# Changing an antibody Fv against a LacI family regulator

The target is a LacI family DNA-binding transcriptional regulator, or possibly one domain of it, from an unclassified Microbacterium: MSGERAPTIEDVATAAHVSRSTVSRVINHDPRVSFAVWEAVTRAIQELAYIPDPSAQALARRRGAAPGAEPDAGPV

The starting binder is an antibody Fv: VH: DVQLQESGPGLVKPSQSLSLTCTVTGYSVTSGGPKNWIRQFPGNKLEWMGYINNDGSTAYNPSLKSRISITRDTSKNQFFLQLNSVTTEDTATYYCAISDVIYEYWGQGTLVTVSA VL: DIVLTQSPTIMSVSPGEKVTLTCSASSSSLSFRLYWYQQKPGSSPKVWIYSTSRLASGVPARFSGSGSGTSYSLTISSMEAEDAASYFCLQIRSTPWTFGGGTKLELK

Predicted structure:
């Protein structure tokens, strides 16, 4: 992976083969998102270690190259 | 690390308004996933109250009708709950929470008692 | 509103026994939009299983989730003392997002 550059929403969109706006709909829990789209986007988010908030992304990157210390997942 | 903390009065009289603040560190109130208020009643039932999105738009539980307002202050990185015309049935532990796509962040909760 | 029914309200289980907690939706298929939370006294709820079947980070492998249509389950293959807690399901298929009433799982 590109080690020094923080992942972006565009990187997620490219990896999931969807538009940037579709990634945004997944992030915002849009009920119109299909399972196939949700699965592709969440897989891309996990693979890239993408966090959709810049401050939280920076904090996660400062915890270093120890990717096993991930926060819990969920809708709320 | 991402931290959320609820603050506000623990005791509110019936017919008054309940006002709570969620103070957020390590996550912006204007980006990422929705910023939620959830409450837990005596007897442990959970109720989603509503959220404010990163663009400032809101969604509310219809059970709260026009009594609820969720707002934010981007300069202080806080979001707020206002619940009007409270009754003893609004006694609950109130949580703020942010739902990222993969991850969730919850405050510890604050008990609000509505009593004369 | 989608109503989620969790029954029974309290379940007592011996160590090592298999546990199955159920969550039934009133009329709508939830598909992947069903979540499970664990809550211990004095703590906020923690997401335990997301998207019906995916374990949250740090959740022991003895937990699993399954379901389709209106019927969903959380299973513990072998009950451990630390699994005693209240478990809630949540649907995010449509607003308002709604929780089930919860099942308190106790160690016998």
């Amino acid at each position: 992976m590109s080690g020094e550059r923080a992942p972006t929403i565009e990187d997620v969109a490219t990896a999931a083969h969807v538009s940037r706006s579709t990634v945004s709909r997944v992030i915002n829990h849009d009920p119109r998102v299909s399972f196939a789209v949700w699965e592709a986007v969440t897989r891309a988010i996990q693979e890239l270690a993408y966090i959709p908030d810049p401050s939280a992304q920076a904090l996660a990157r400062r915890r270093g190259a120890a990717p096993g210390a991930e926060p819990d997942a969920g809708p709320v | 690390d991402v931290q959320l903390q609820e603050s506000g009065p623990g005791l509110v009289k019936p017919s008054q308004s309940l006002s709570l603040t969620c103070t957020v560190t390590g996550y912006s109130v204007t980006s990422g996933g929705p910023k939620n208020w959830i409450r837990q009643f005596p007897g442990n039932k959970l109720e989603w109250m509503g959220y404010i999105n990163n663009d400032g738009s809101t969604a509310y539980n219809p059970s709260l009708k026009s009594r609820i307002s969720i707002t934010r202050d981007t300069s202080k990185n806080q979001f707020f709950l206002q619940l009007n015309s409270v009754t003893t049935e609004d006694t609950a532990t109130y949580y703020c929470a942010i739902s990222d796509v993969i991850y969730e962040y919850w405050g510890q909760g604050t008990l609000v008692t509505v009593s004369a | 509103d989608i109503v989620l029914t969790q029954s029974p309200t309290i379940m007592s289980v011996s160590p090592g026994e298999k546990v199955t907690l159920t969550c039934s939706a009133s009329s709508s298929s939830l598909s992947f939009r069903l979540y499970w939370y664990q809550q211990k006294p004095g703590s906020s709820p923690k997401v335990w299983i997301y998207s019906t079947s995916r374990l949250a980070s740090g959740v022991p492998a003895r937990f699993s989730g399954s379901g389709s249509g209106t019927s969903y389950s959380l299973t513990i293959s072998s009950m451990e003392a630390e699994d005693a807690a209240s478990y809630f399901c949540l649907q995010i298929r449509s607003t308002p997002w709604t929780f089930g009433g919860g099942t308190k799982l106790e160690l016998k």

Numbering runs sequentially along each chain. At the starting site, heavy-chain CDR-H1 lies against target D53 and A56, and CDR-H3 reaches a hydrophobic patch of target V26, I27 and I45. The light chain covers target F35 and W38, and both chains meet the target's H29 loop. All structures and binding outcomes here come from computation rather than measurement.

## 1. Heavy-chain 99 and 103

Q: Heavy-chain S99 makes a backbone hydrogen bond to target H29, and Y103 rests on target P71 and A73. What follows from S to R at position 99 and Y to Q at position 103?

A: Predicted affinity is about the same, so the starting design stays. The binder adopts a different pose, with R99 grazing target W38 and Q46 and Q103 making no lasting contact.

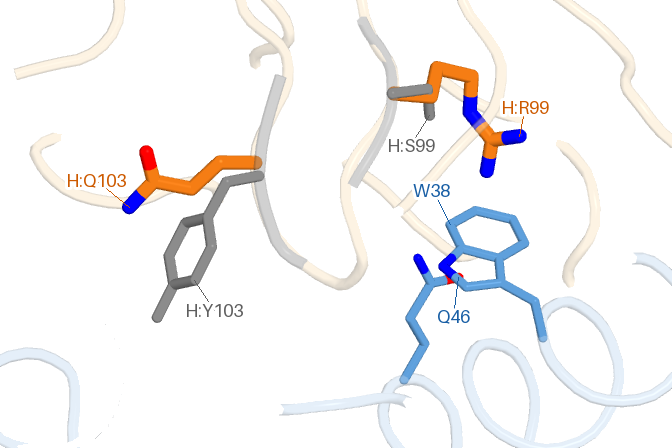
Heavy-chain S to R at 99 and Y to Q at 103 near target W38 and Q46, with the old binder overlaid on the new pose, old side chains gray, new ones orange and target residues blue. Here and below, any dashes link polar atoms that lie close in one sampled model; the discussion ignores those that don't recur across predictions.

## 2. Heavy-chain 104 and light-chain 32

Q: What about heavy-chain E to D at position 104 with light-chain F to N at position 32? E104 brushes the target's tail, while F32 lies against target S34, F35 and W38.

A: The pair is predicted to boost binding, and both changes are kept. The pose shifts, D104 has no stable contact, and N32 touches target F35 and hydrogen-bonds to E39. A smaller polar residue may suit this partly charged surface, though neither change is tested alone.

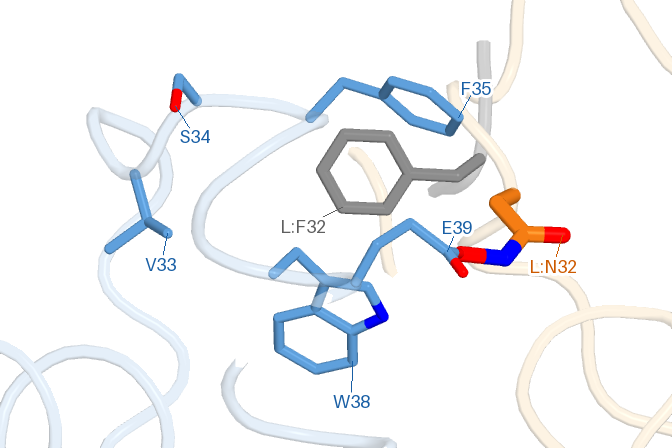
Light-chain F to N at 32 beside target F35, W38 and E39.

## 3. Heavy-chain 34 and light-chain 55

Q: Heavy-chain P34 sits against target H29, and light-chain L55 skims target Q46. How do P to R at position 34 and L to I at position 55 fare?

A: The mutant scores far below the best design so far and is dropped. No reliable pose emerges. Arginine may crowd the H29 loop, but the cause is unresolved.

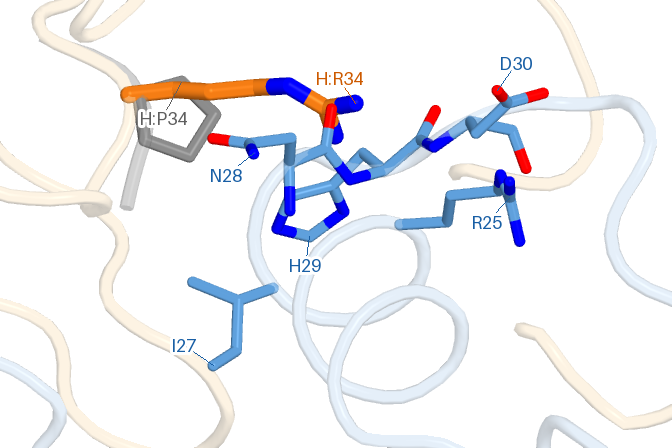
Heavy-chain P to R at 34, overlaid on the earlier pose near target N28 and H29.

## 4. Light-chain 32 and 50

Q: Light-chain N32 contacts target F35 and E39, while Y50 lies on target T42 and hydrogen-bonds to Q46. What do N to T at position 32 and Y to T at position 50 do?

A: Predicted binding holds level, and neither is adopted. T32 touches target E39, and T50 loses contact. The pose shifts and light-chain R93 meets target F35, perhaps compensating.

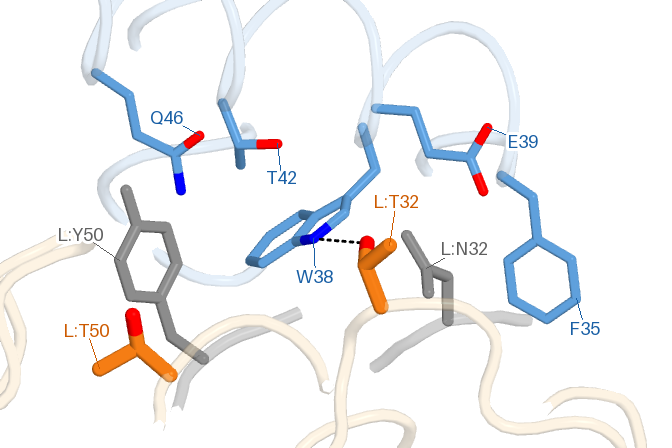
Light-chain N to T at 32 and Y to T at 50, with target F35, E39, T42 and Q46.

## 5. Heavy-chain 27 and 32

Q: Heavy-chain Y27 packs against target D53 and A56, and G32 lightly meets target I27, N28, P52 and D53. What comes of Y to L at position 27 and G to Y at position 32?

A: Predicted affinity is much lower, so the mutant is set aside. Without a trustworthy pose, contacts cannot tell the two effects apart.

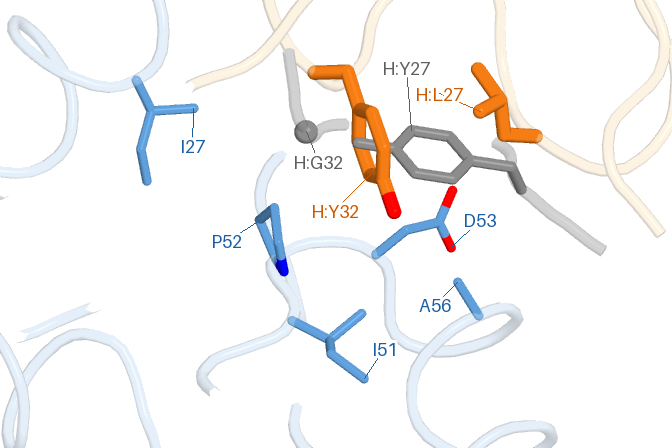
Heavy-chain Y to L at 27 and G to Y at 32, with target I27, P52, D53 and A56.

## 6. Heavy-chain 100

Q: Heavy-chain D100 rests on target P52. What is the effect of D to T at position 100?

A: This mutant is predicted to bind more tightly and becomes the best design so far. T100 still touches target P52, while heavy-chain G33 and P34 gain contacts with target N28, and S31 packs against target D53. Removing a negative charge beside a proline and near acidic D53 probably helps CDR-H1 settle.

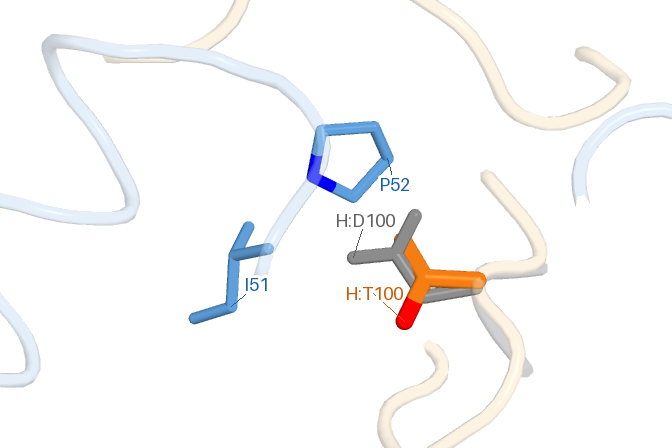
Heavy-chain D to T at 100 beside target I51 and P52.

## 7. Heavy-chain 26 and 32

Q: Heavy-chain G26 shares a backbone hydrogen bond with target A56, and G32 skims target I27, N28 and P52. What happens with G to I at positions 26 and 32?

A: The changes are predicted to weaken binding sharply and are discarded. No dependable pose is found. Branched isoleucine may be unable to follow the backbone shape that glycine allows at either site.

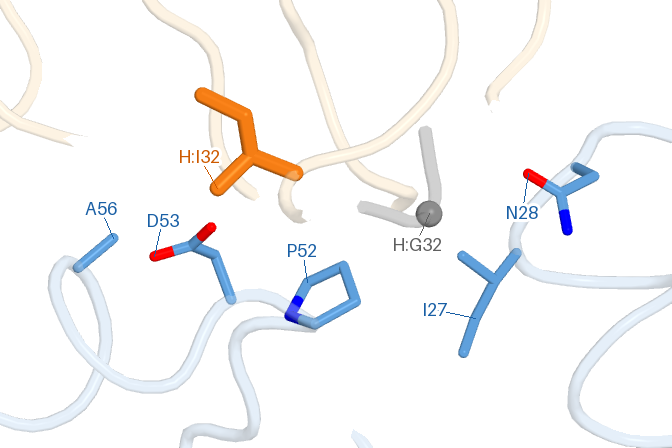
Heavy-chain G to I at 32, overlaid on the earlier pose near target I27, N28 and P52.

## 8. Heavy-chain 27 and light-chain 32

Q: How does heavy-chain Y to L at position 27 combine with light-chain N to D at position 32? Y27 covers target D53 and A56, and N32 touches target F35 and bonds to E39.

A: The mutant scores far below the best design so far, which stays. L27 keeps only target D53. Heavy-chain V2 and G26 also lose target A56, and heavy-chain D1 loses its salt bridge to target R63. D32 keeps target F35 but leaves E39, plausibly through charge repulsion.

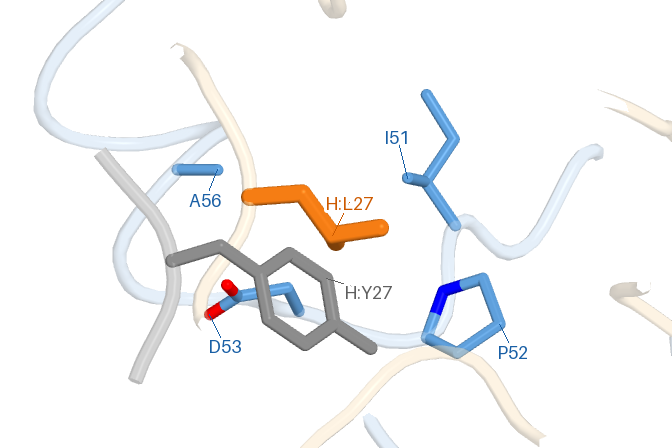
Heavy-chain Y to L at 27 near target D53 and A56.

## 9. Heavy-chain 31 and light-chain 35

Q: Heavy-chain S31 hydrogen-bonds to target D53, and light-chain Y35 grazes target H29 and W38. Where do S to D at position 31 and Y to H at position 35 lead?

A: They are predicted to diminish binding greatly and are not kept. D31 puts a negative charge beside target D53, a likely source of repulsion. H35 has no lasting contact, and heavy-chain D1, V2 and G26 again let go of the target.

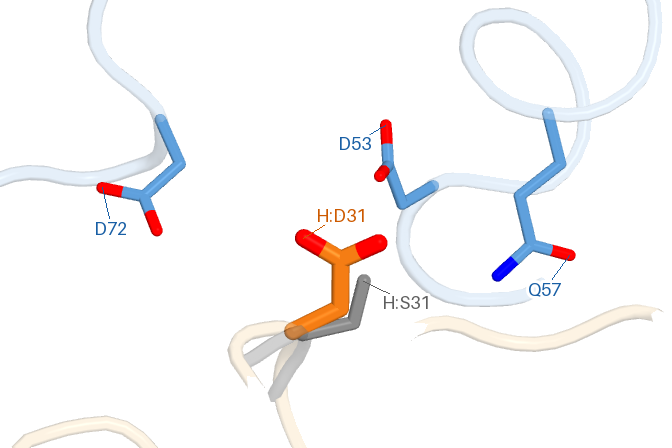
Heavy-chain S to D at 31 near target D53, with the old binder overlaid on the new pose.

## 10. Heavy-chain 27 and light-chain 50

Q: Heavy-chain Y27 lies on target D53 and A56, and light-chain Y50 on target T42 and Q46. What about Y to R at position 27 with Y to L at position 50?

A: Predicted affinity is far lower, no credible pose appears, and both are dropped. Since mutant 4 tolerates losing Y50, position 27 is the likelier cause, even with arginine near an acidic residue.

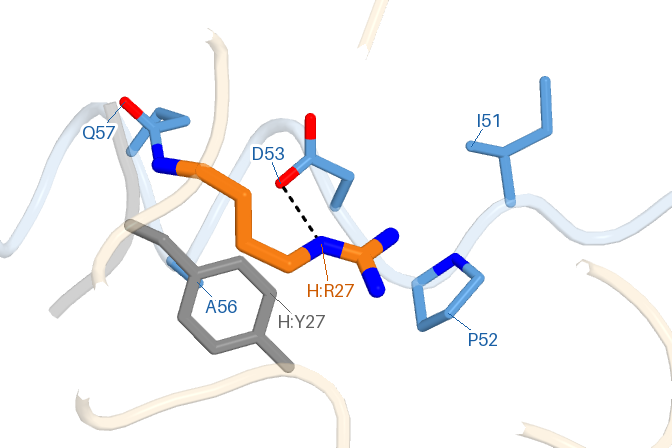
Heavy-chain Y to R at 27 near target D53, A56 and Q57.

## 11. Heavy-chain 32 and light-chain 92

Q: Heavy-chain G32 only brushes target I27, N28 and P52, while light-chain I92 packs against target H29 and W38. What results from G to Y at position 32 and I to T at position 92?

A: The pair is predicted to strengthen binding and is carried forward. Y32 reaches target I9, S24 and I27, apparently covering unused, largely hydrophobic surface. T92 adds a hydrogen bond to target H29, so either change could contribute. Mutant 5 also carries Y32, which suggests its trouble lies with L27.

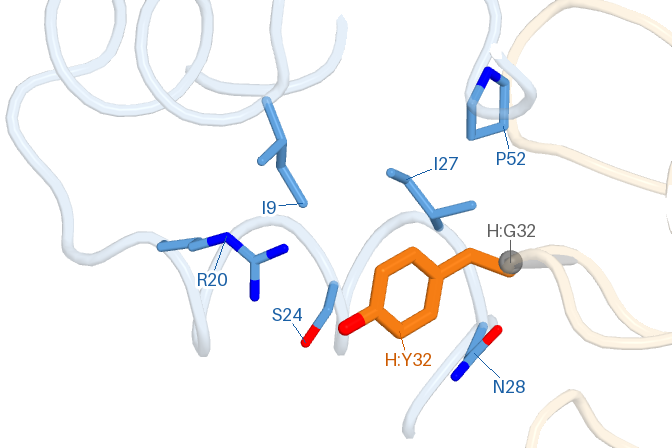
Heavy-chain G to Y at 32 among target I9, S24 and I27.

## 12. Light-chain 32 and 57

Q: Light-chain N32 contacts target F35 and E39, whereas S57 has no stable partner. What do N to A at position 32 and S to R at position 57 bring?

A: Predicted affinity is essentially unchanged, and the best design so far stands. A32 keeps only target F35, and R57 finds no partner. The hydrogen bond to target E39 therefore looks dispensable.

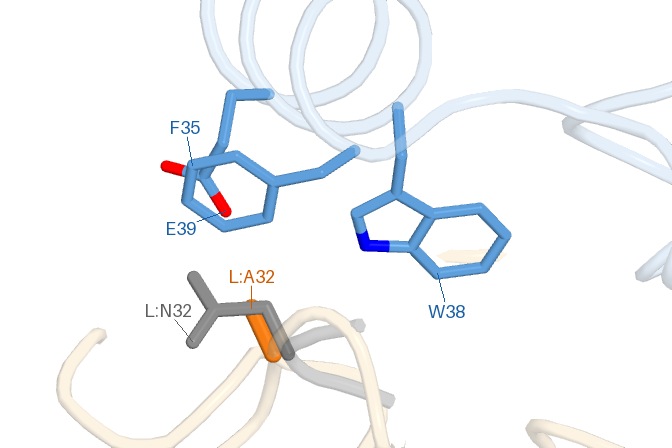
Light-chain N to A at 32 beside target F35, W38 and E39.

## 13. Heavy-chain 27 and 103

Q: Heavy-chain Y27 contacts target D53 and A56, and Y103 now rests on target I51. How do Y to I at position 27 and Y to D at position 103 compare?

A: This mutant is predicted to bind much more weakly and is left behind. The new isoleucine misses target A56, D103 loses contact, and heavy-chain Y32 leaves target I9. Both replacements probably offer too little packing surface.

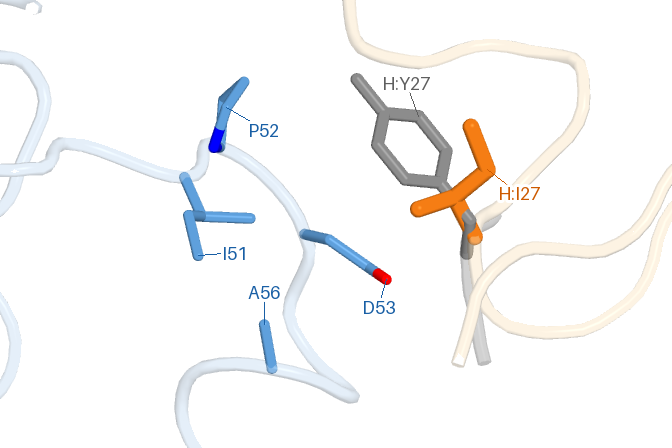
Heavy-chain Y to I at 27 near target D53 and A56.

## 14. Heavy-chain 103 and light-chain 32

Q: What follows from heavy-chain Y to I at position 103 and light-chain N to H at position 32? Y103 touches target I51, and N32 meets target F35 and E39.

A: The mutant scores far below the best design so far and is not retained. I103 still touches target I51, and H32 keeps target F35 and the bond to E39. Heavy-chain I102 loses target Q46 and light-chain S31 loses target F35, but the contacts hardly explain so large a drop.

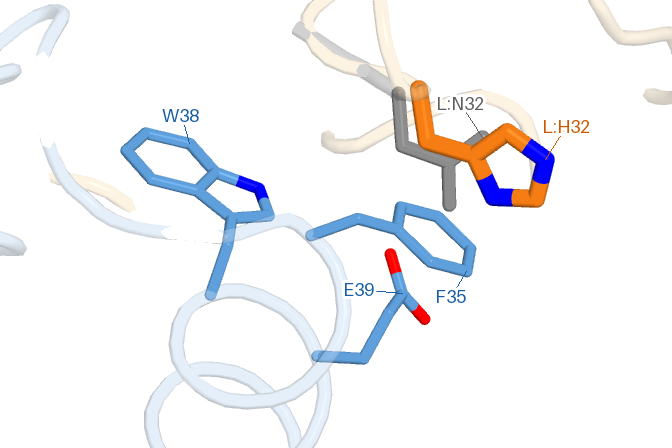
Light-chain N to H at 32 beside target F35 and E39.

## 15. Light-chain 92

Q: Light-chain T92 touches and hydrogen-bonds to target H29. What does T to S at position 92 do?

A: Predicted binding is comparable, and T92 stays. Serine makes the same contacts, suggesting that threonine's methyl group adds little.

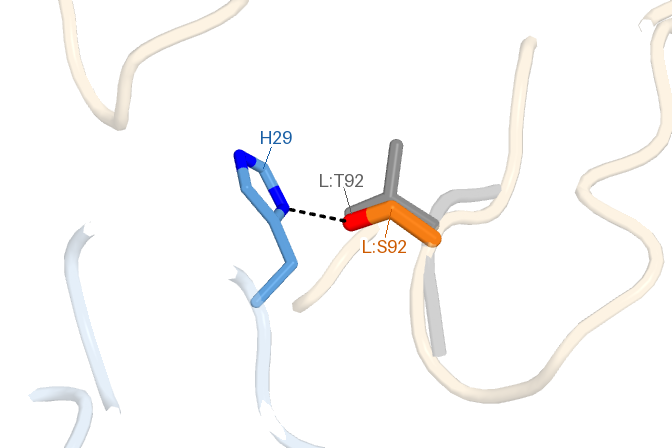
Light-chain T to S at 92 beside target H29.

## 16. Heavy-chain 27

Q: With heavy-chain Y27 lying across target D53 and A56, how does Y to M at position 27 fare?

A: This single change is predicted to diminish binding severely and is discarded. M27 merely grazes target D53 and P54, and heavy-chain D1, V2 and G26 lose their contacts. The tyrosine ring probably braces this edge of the interface in a way that leucine, isoleucine, arginine and methionine cannot.

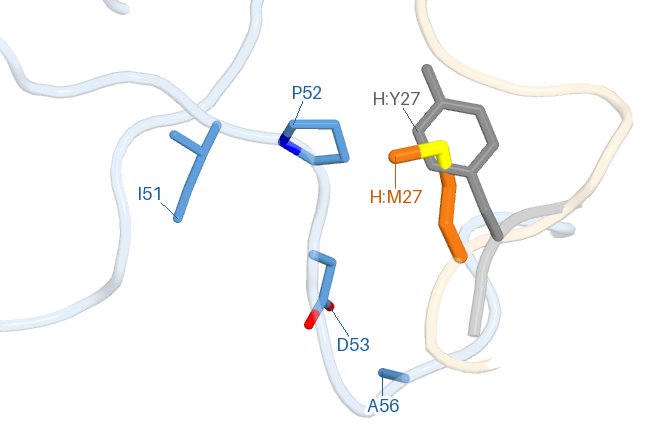
Heavy-chain Y to M at 27 near target D53 and A56.

## The overall best design

Mutant 11 has a confidently modelled interface and scores far above the start. It carries heavy-chain Y32, T100 and D104 with light-chain N32 and T92.

Its sequence is: VH: DVQLQESGPGLVKPSQSLSLTCTVTGYSVTSYGPKNWIRQFPGNKLEWMGYINNDGSTAYNPSLKSRISITRDTSKNQFFLQLNSVTTEDTATYYCAISTVIYDYWGQGTLVTVSA VL: DIVLTQSPTIMSVSPGEKVTLTCSASSSSLSNRLYWYQQKPGSSPKVWIYSTSRLASGVPARFSGSGSGTSYSLTISSMEAEDAASYFCLQTRSTPWTFGGGTKLELK

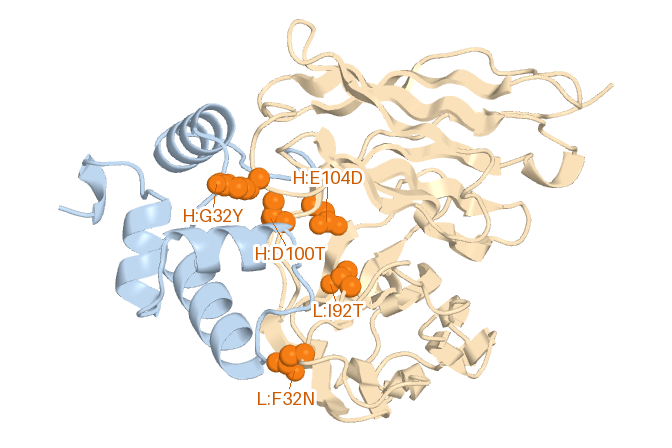
The final complex, with the target pale blue, the binder pale orange and side chains that differ from the start as orange spheres.

## What this target wants

The predictions favor tyrosine at heavy-chain 27, against target D53 and A56, and uncharged threonine over aspartate at heavy-chain 100, beside target P52. Heavy-chain V101 and I102, never varied, supply hydrophobic packing around target I45.

Paired changes give softer support to tyrosine at heavy-chain 32, facing target I9 and I27, and a small hydroxyl side chain at light-chain 92 for target H29. Small neutral residues appear to suit light-chain 32.

The predictions argue against replacing heavy-chain Y27 or placing acidic side chains next to target D53 or E39. Bulky replacements for heavy-chain G26 and P34 also look risky, though each is seen only alongside another change.